The target was the YjbR protein from an unclassified Agromyces.

Target sequence: MSFKDDLAAAKAAVAPAKSPVIEVAVHGKLHQVVFYRASSVDWSHAAMKHLPRMDVALDRKNGYDLAGVSREISAKYGRVLEGDVETQMPAEDWVDFWTVIAPASARDIEASVWHLHEFDAEREIEDAKKASKRRPVSRKKSG

Starting minibinder sequence: MQYLFLNRAGTLLYAVAPYSTPADPDGYALYRRKSPRTREFDVRPITREEAERYLARFRANPDLREEVYPAQ

Every structure and outcome described here was computed, not measured, so all statements about binding are predictions.

## Variant A15M

Ala15, on the binder's second strand, rested against the target's Leu51. Variant A15M was classed as strongly affinity-lowering in the prediction. The binder could no longer be placed on the target with confidence, so no new contacts could be read. Methionine probably needed more room than this site offered, and the starting design remained the parent sequence, the best so far and the basis for the next swap.

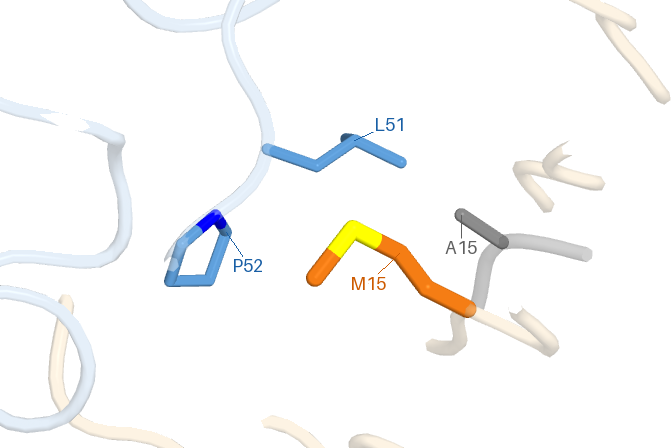
The A15M site with target Leu51 and Pro52, showing the old side chain in gray, the new one in orange and the target's residues in blue. In every panel, a dashed line is a polar contact in that particular model; only those that persist from model to model count as bonds in the text.

## Variant A15L

Leucine was tried in place of the same alanine beside target Leu51. The model said that A15L greatly weakened the interface. Again no reliable binding arrangement emerged. Leucine is a natural partner for another leucine, but matching chemistry was unlikely to help if the space suited only a methyl group.

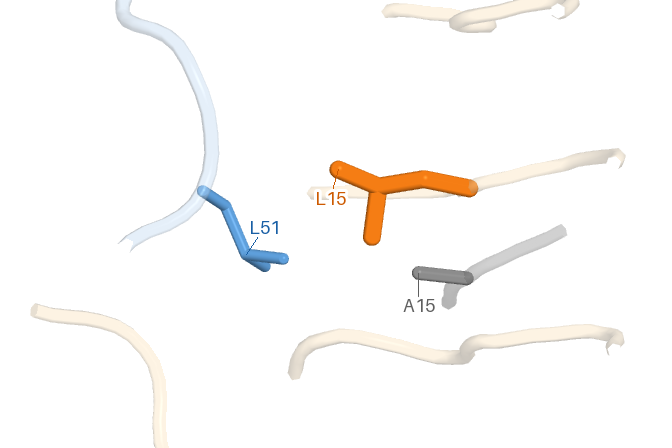
The A15L swap beside target Leu51.

## Variant Q2I

Gln2, on the binder's first strand, also lay against target Leu51. Computationally, the binder carrying Q2I bound less favorably than the parent sequence. Its position on the target was uncertain. Isoleucine branches close to the backbone and lacks glutamine's hydrogen-bonding amide, and either difference may have mattered.

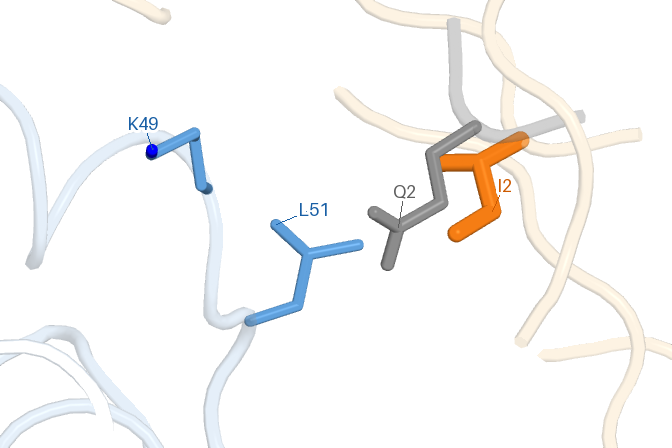
The Q2I swap with target Lys49 and Leu51.

## Variant F41W

Phe41, on the binder's fourth strand, contacted target Pro52 and Gly63, and its backbone formed a hydrogen bond with that of target Arg60. Variant F41W was predicted to lower affinity. The modelled complex was too uncertain to interpret, although the larger indole ring may have been hard to fit so near a backbone pairing.

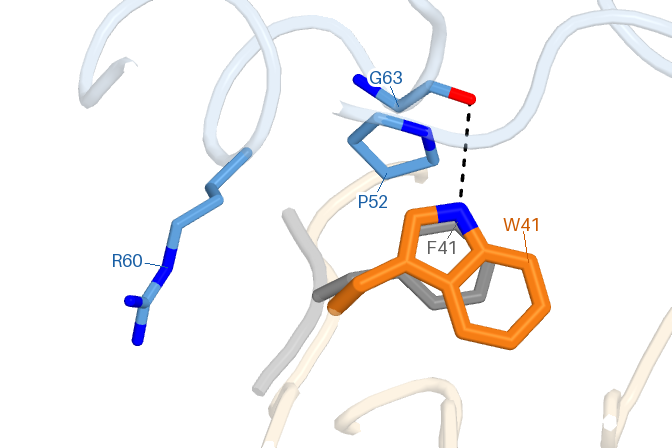
The F41W swap with target Pro52, Arg60 and Gly63.

## Variant Y31W

Tyr31, on the binder's third strand, lay against target Leu51 and Pro52. According to the model, Y31W strengthened the interface. Tryptophan kept both contacts and added a hydrogen bond to the Pro52 backbone, while binder Arg39 gained a contact with target Asn62. The indole probably suited this site because it offers both a broad nonpolar face and an NH able to reach a backbone carbonyl. This variant became the parent sequence.

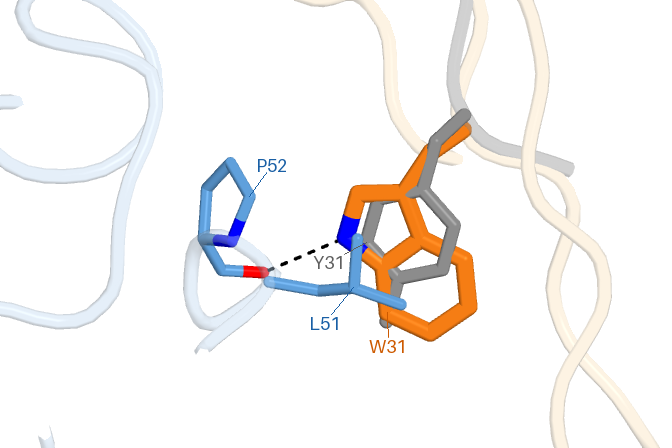
The Y31W swap with target Leu51 and Pro52.

## Variant F41M

Methionine replaced binder Phe41, which sat against target Pro52 and Gly63 and paired with the Arg60 backbone. In the computation, the binder carrying F41M bound more favorably than the parent sequence. Met41 kept all these interactions, so the contacts alone did not explain the gain. A slim, flexible side chain may have settled more easily here than either aromatic ring. The swap was carried forward alongside Y31W.

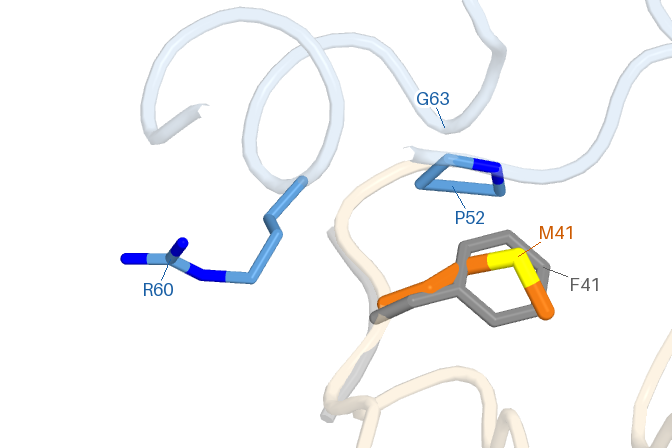
The F41M swap with target Pro52, Arg60 and Gly63.

## Variant T38A

Thr38, in a binder loop, had no lasting contact with the target. Variant T38A was scored in the prediction as roughly affinity-preserving. Alanine made no steady contact either. Binder Arg39 lost its contact with target Asn62, and binder Gln2 lost a hydrogen bond that it made to the target's Lys49 backbone in the parent sequence, suggesting that neither was essential. The swap was not kept.

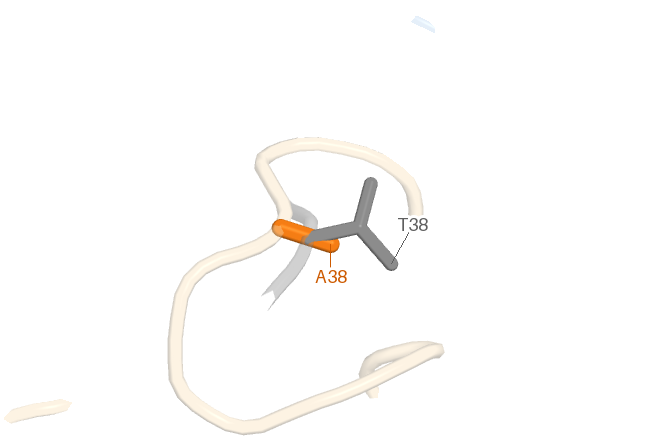
The T38A swap, with no target residue near enough to be drawn.

## Variant E40L

Glu40, in a binder loop, leaned on target Lys61. The model indicated that E40L weakened the interface. Leucine still touched Lys61, so the loss was not one of contact. A negative charge near the lysine may have been useful even without a salt bridge.

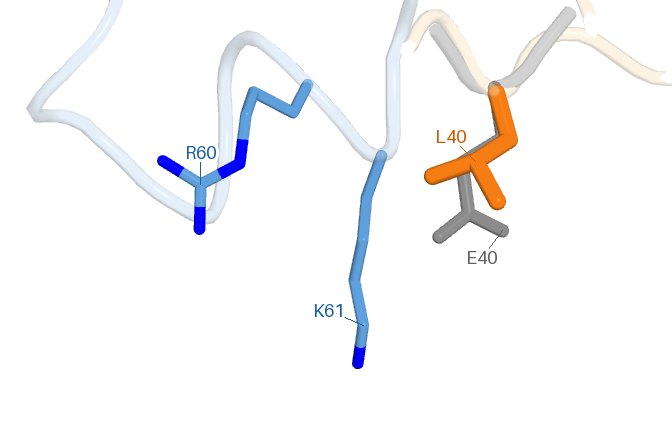
The E40L swap with target Arg60 and Lys61.

## Variant L6Y

Leu6, on the binder's first strand, nestled against target Met48. Computationally, the binder carrying L6Y bound far less favorably than the parent sequence. Tyrosine only grazed Met48, and the hydrogen bond from binder Gln2 to target Lys49 disappeared. That bond had been lost at little cost in T38A, so the likelier cause was a long, rigid ring that could not reproduce leucine's close fit.

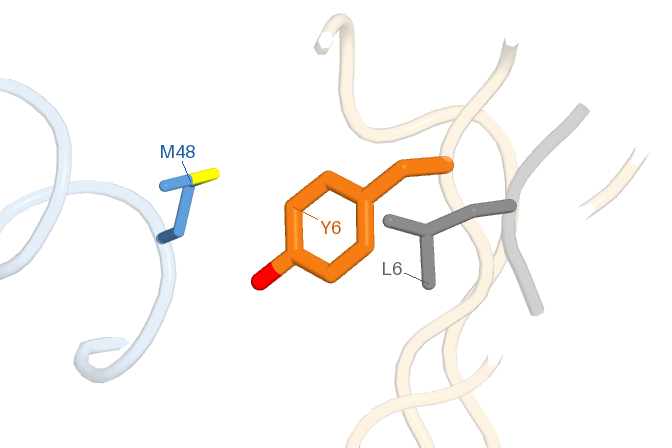
The L6Y swap beside target Met48.

## Variant L12K

Leu12, in a binder loop, also touched target Met48 in the parent sequence. Variant L12K was predicted to leave affinity about the same. Lysine had no persistent contact with the target, which suggested that this position was peripheral and its contact with Met48 dispensable. The parent sequence kept its leucine.

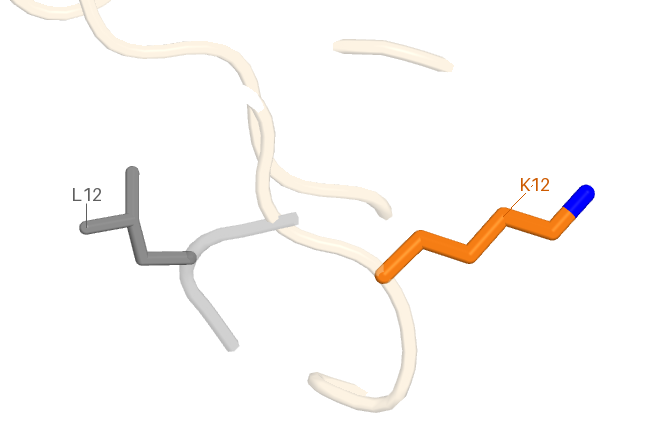
The L12K swap, with the old binder superimposed on the new pose and no target residue near enough to be drawn.

## Variant R39F

Arg39, in a binder loop, formed a salt bridge with target Glu118 and lay against target Asn62. The model said that R39F weakened the interface. The salt bridge was gone, and phenylalanine merely brushed the target from Arg60 to Gly63. An uncharged ring apparently found little on this polar stretch to make up for the lost ion pair.

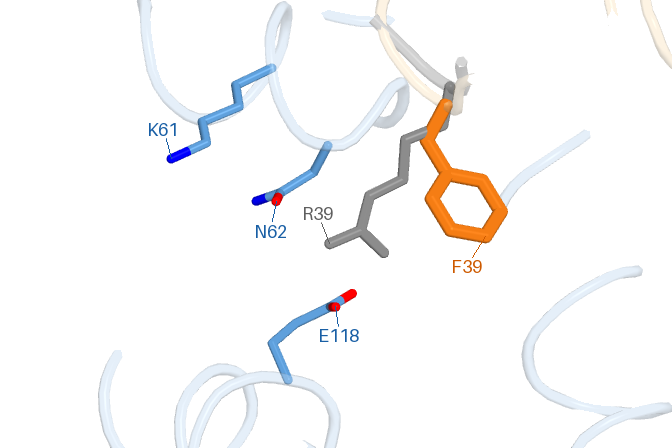
The R39F swap with target Lys61, Asn62 and Glu118.

## Variant R39Y

Tyrosine was tried in place of the same arginine, the partner of target Glu118 and Asn62. By computation, the binder carrying R39Y bound less well than the parent sequence. Like phenylalanine, tyrosine only skimmed target Arg60 to Gly63. Its hydroxyl did not restore the link to Glu118, pointing to a need for arginine's charge and reach.

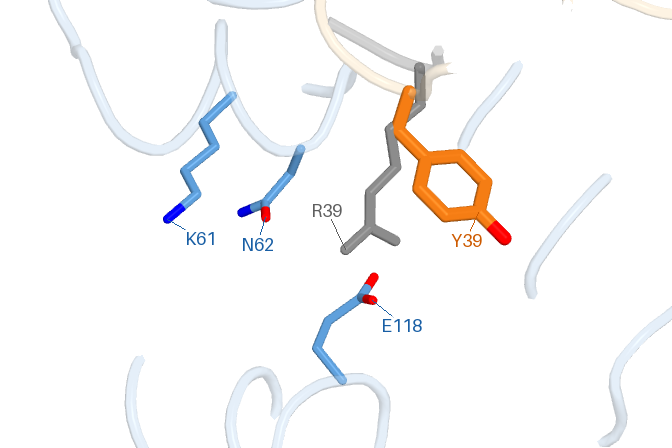
The R39Y swap with target Lys61, Asn62 and Glu118.

## Variant A15I

Isoleucine replaced binder Ala15, still in contact with target Leu51 in the updated parent sequence. Variant A15I was classed by the model as sharply affinity-lowering. No dependable placement of the binder was found. Methionine, leucine and isoleucine differ in shape yet fared alike, making their shared bulk the most plausible problem.

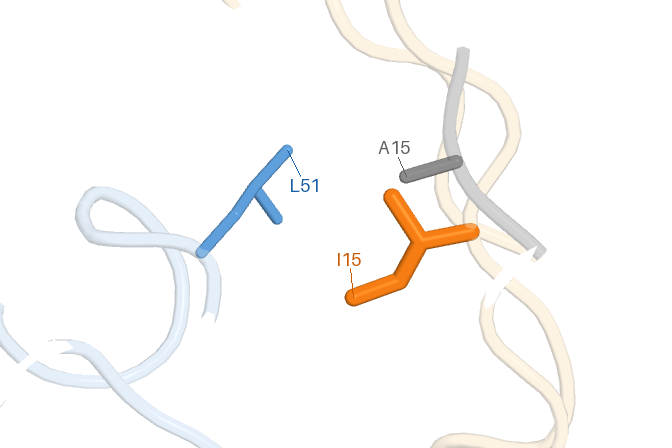
The A15I swap beside target Leu51.

## Variant V43I

Val43, on the binder's fourth strand, touched target Met54 and Arg60. In the model, V43I weakened the interface. Isoleucine kept both contacts and also reached target Pro52, so the added contact was no guide to the outcome. The extra carbon may have crowded a site that valine already filled.

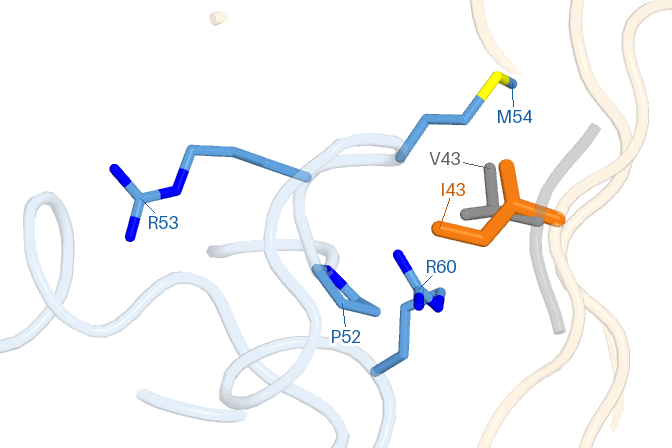
The V43I swap with target Pro52, Arg53, Met54 and Arg60.

## Variant W31M

Binder Trp31 covered target Leu51 and Pro52 and was hydrogen-bonded to the Pro52 backbone. Computationally, the binder carrying W31M bound much less favorably than the parent sequence. Methionine touched both residues but made no hydrogen bond. Elsewhere, binder Leu4 gained a contact with target Leu51, while the links from binder Gln2 to target Lys49 and binder Arg39 to target Asn62 were lost. Together with Y31W, this suggested that both the ring's breadth and its NH counted.

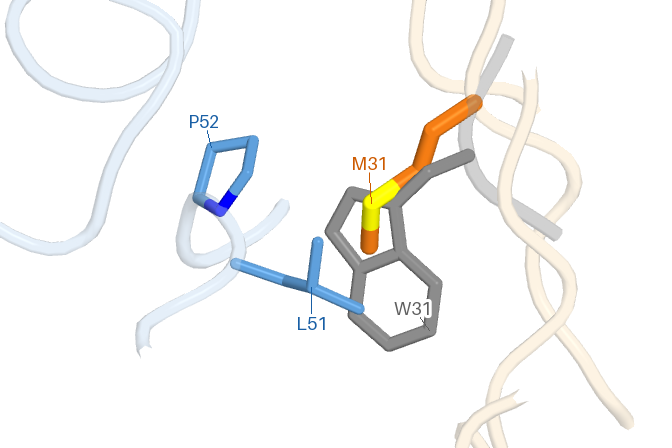
The W31M swap with target Leu51 and Pro52.

## Variant L4N

Leu4, on the binder's first strand, lay against target Met48. Variant L4N was predicted to enhance affinity. Asparagine exchanged that nonpolar contact for a hydrogen bond to the Met48 backbone, and binder Gln2 moved its own hydrogen bond from the target's Lys49 backbone to that of Met48. The two amides probably satisfied an accessible piece of target backbone that leucine could not. The swap was kept.

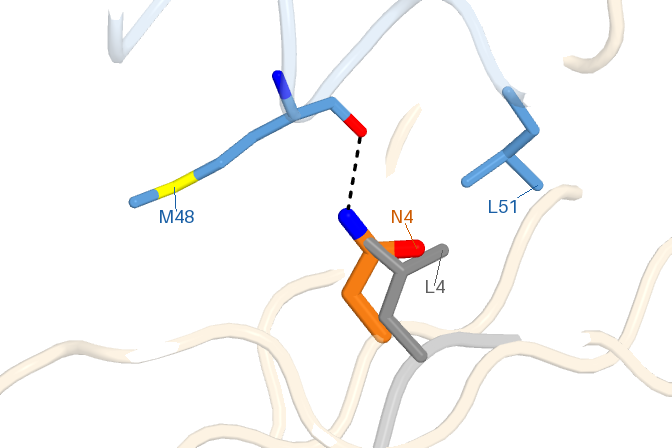
The L4N swap with target Met48 and Leu51.

## What the predictions favored

The best design carried L4N+Y31W+F41M. It was predicted to bind far better than the starting design, and its interface was modelled with confidence.

Final sequence: MQYNFLNRAGTLLYAVAPYSTPADPDGYALWRRKSPRTREMDVRPITREEAERYLARFRANPDLREEVYPAQ

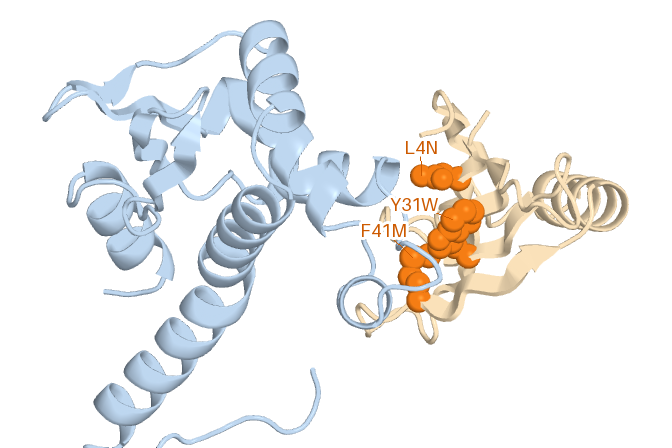
The whole final complex, with the target in pale blue, the binder in pale orange and the side chains that differ from the start as orange spheres.

The predictions favored a closely fitted nonpolar surface against target Met48, Leu51, Pro52 and Met54, supported by hydrogen bonds to the target's backbone. On the binder, this meant leucine at position 6, a small alanine at 15, flexible methionine at 41 and valine at 43. Tryptophan at 31 supplied both surface and a bond to target Pro52, while amides at 2 and 4 engaged the target's Met48 backbone and the main chain at 41 paired with target Arg60.

Charge was favored in the binder's loop, with Arg39 opposite target Glu118 and Glu40 beside target Lys61. Binder positions 12 and 38 tolerated the swaps tried. Binder Tyr19 and Pro45 against target Met54, and binder Tyr69 against target Lys49, were never varied.

The changes to avoid, on these predictions, were above all bulk at binder position 15, tyrosine at 6 and loss of the indole at 31. Larger side chains at 41 and 43, aromatic rings at 39 and nonpolar replacements at 2 and 40 were also disfavored.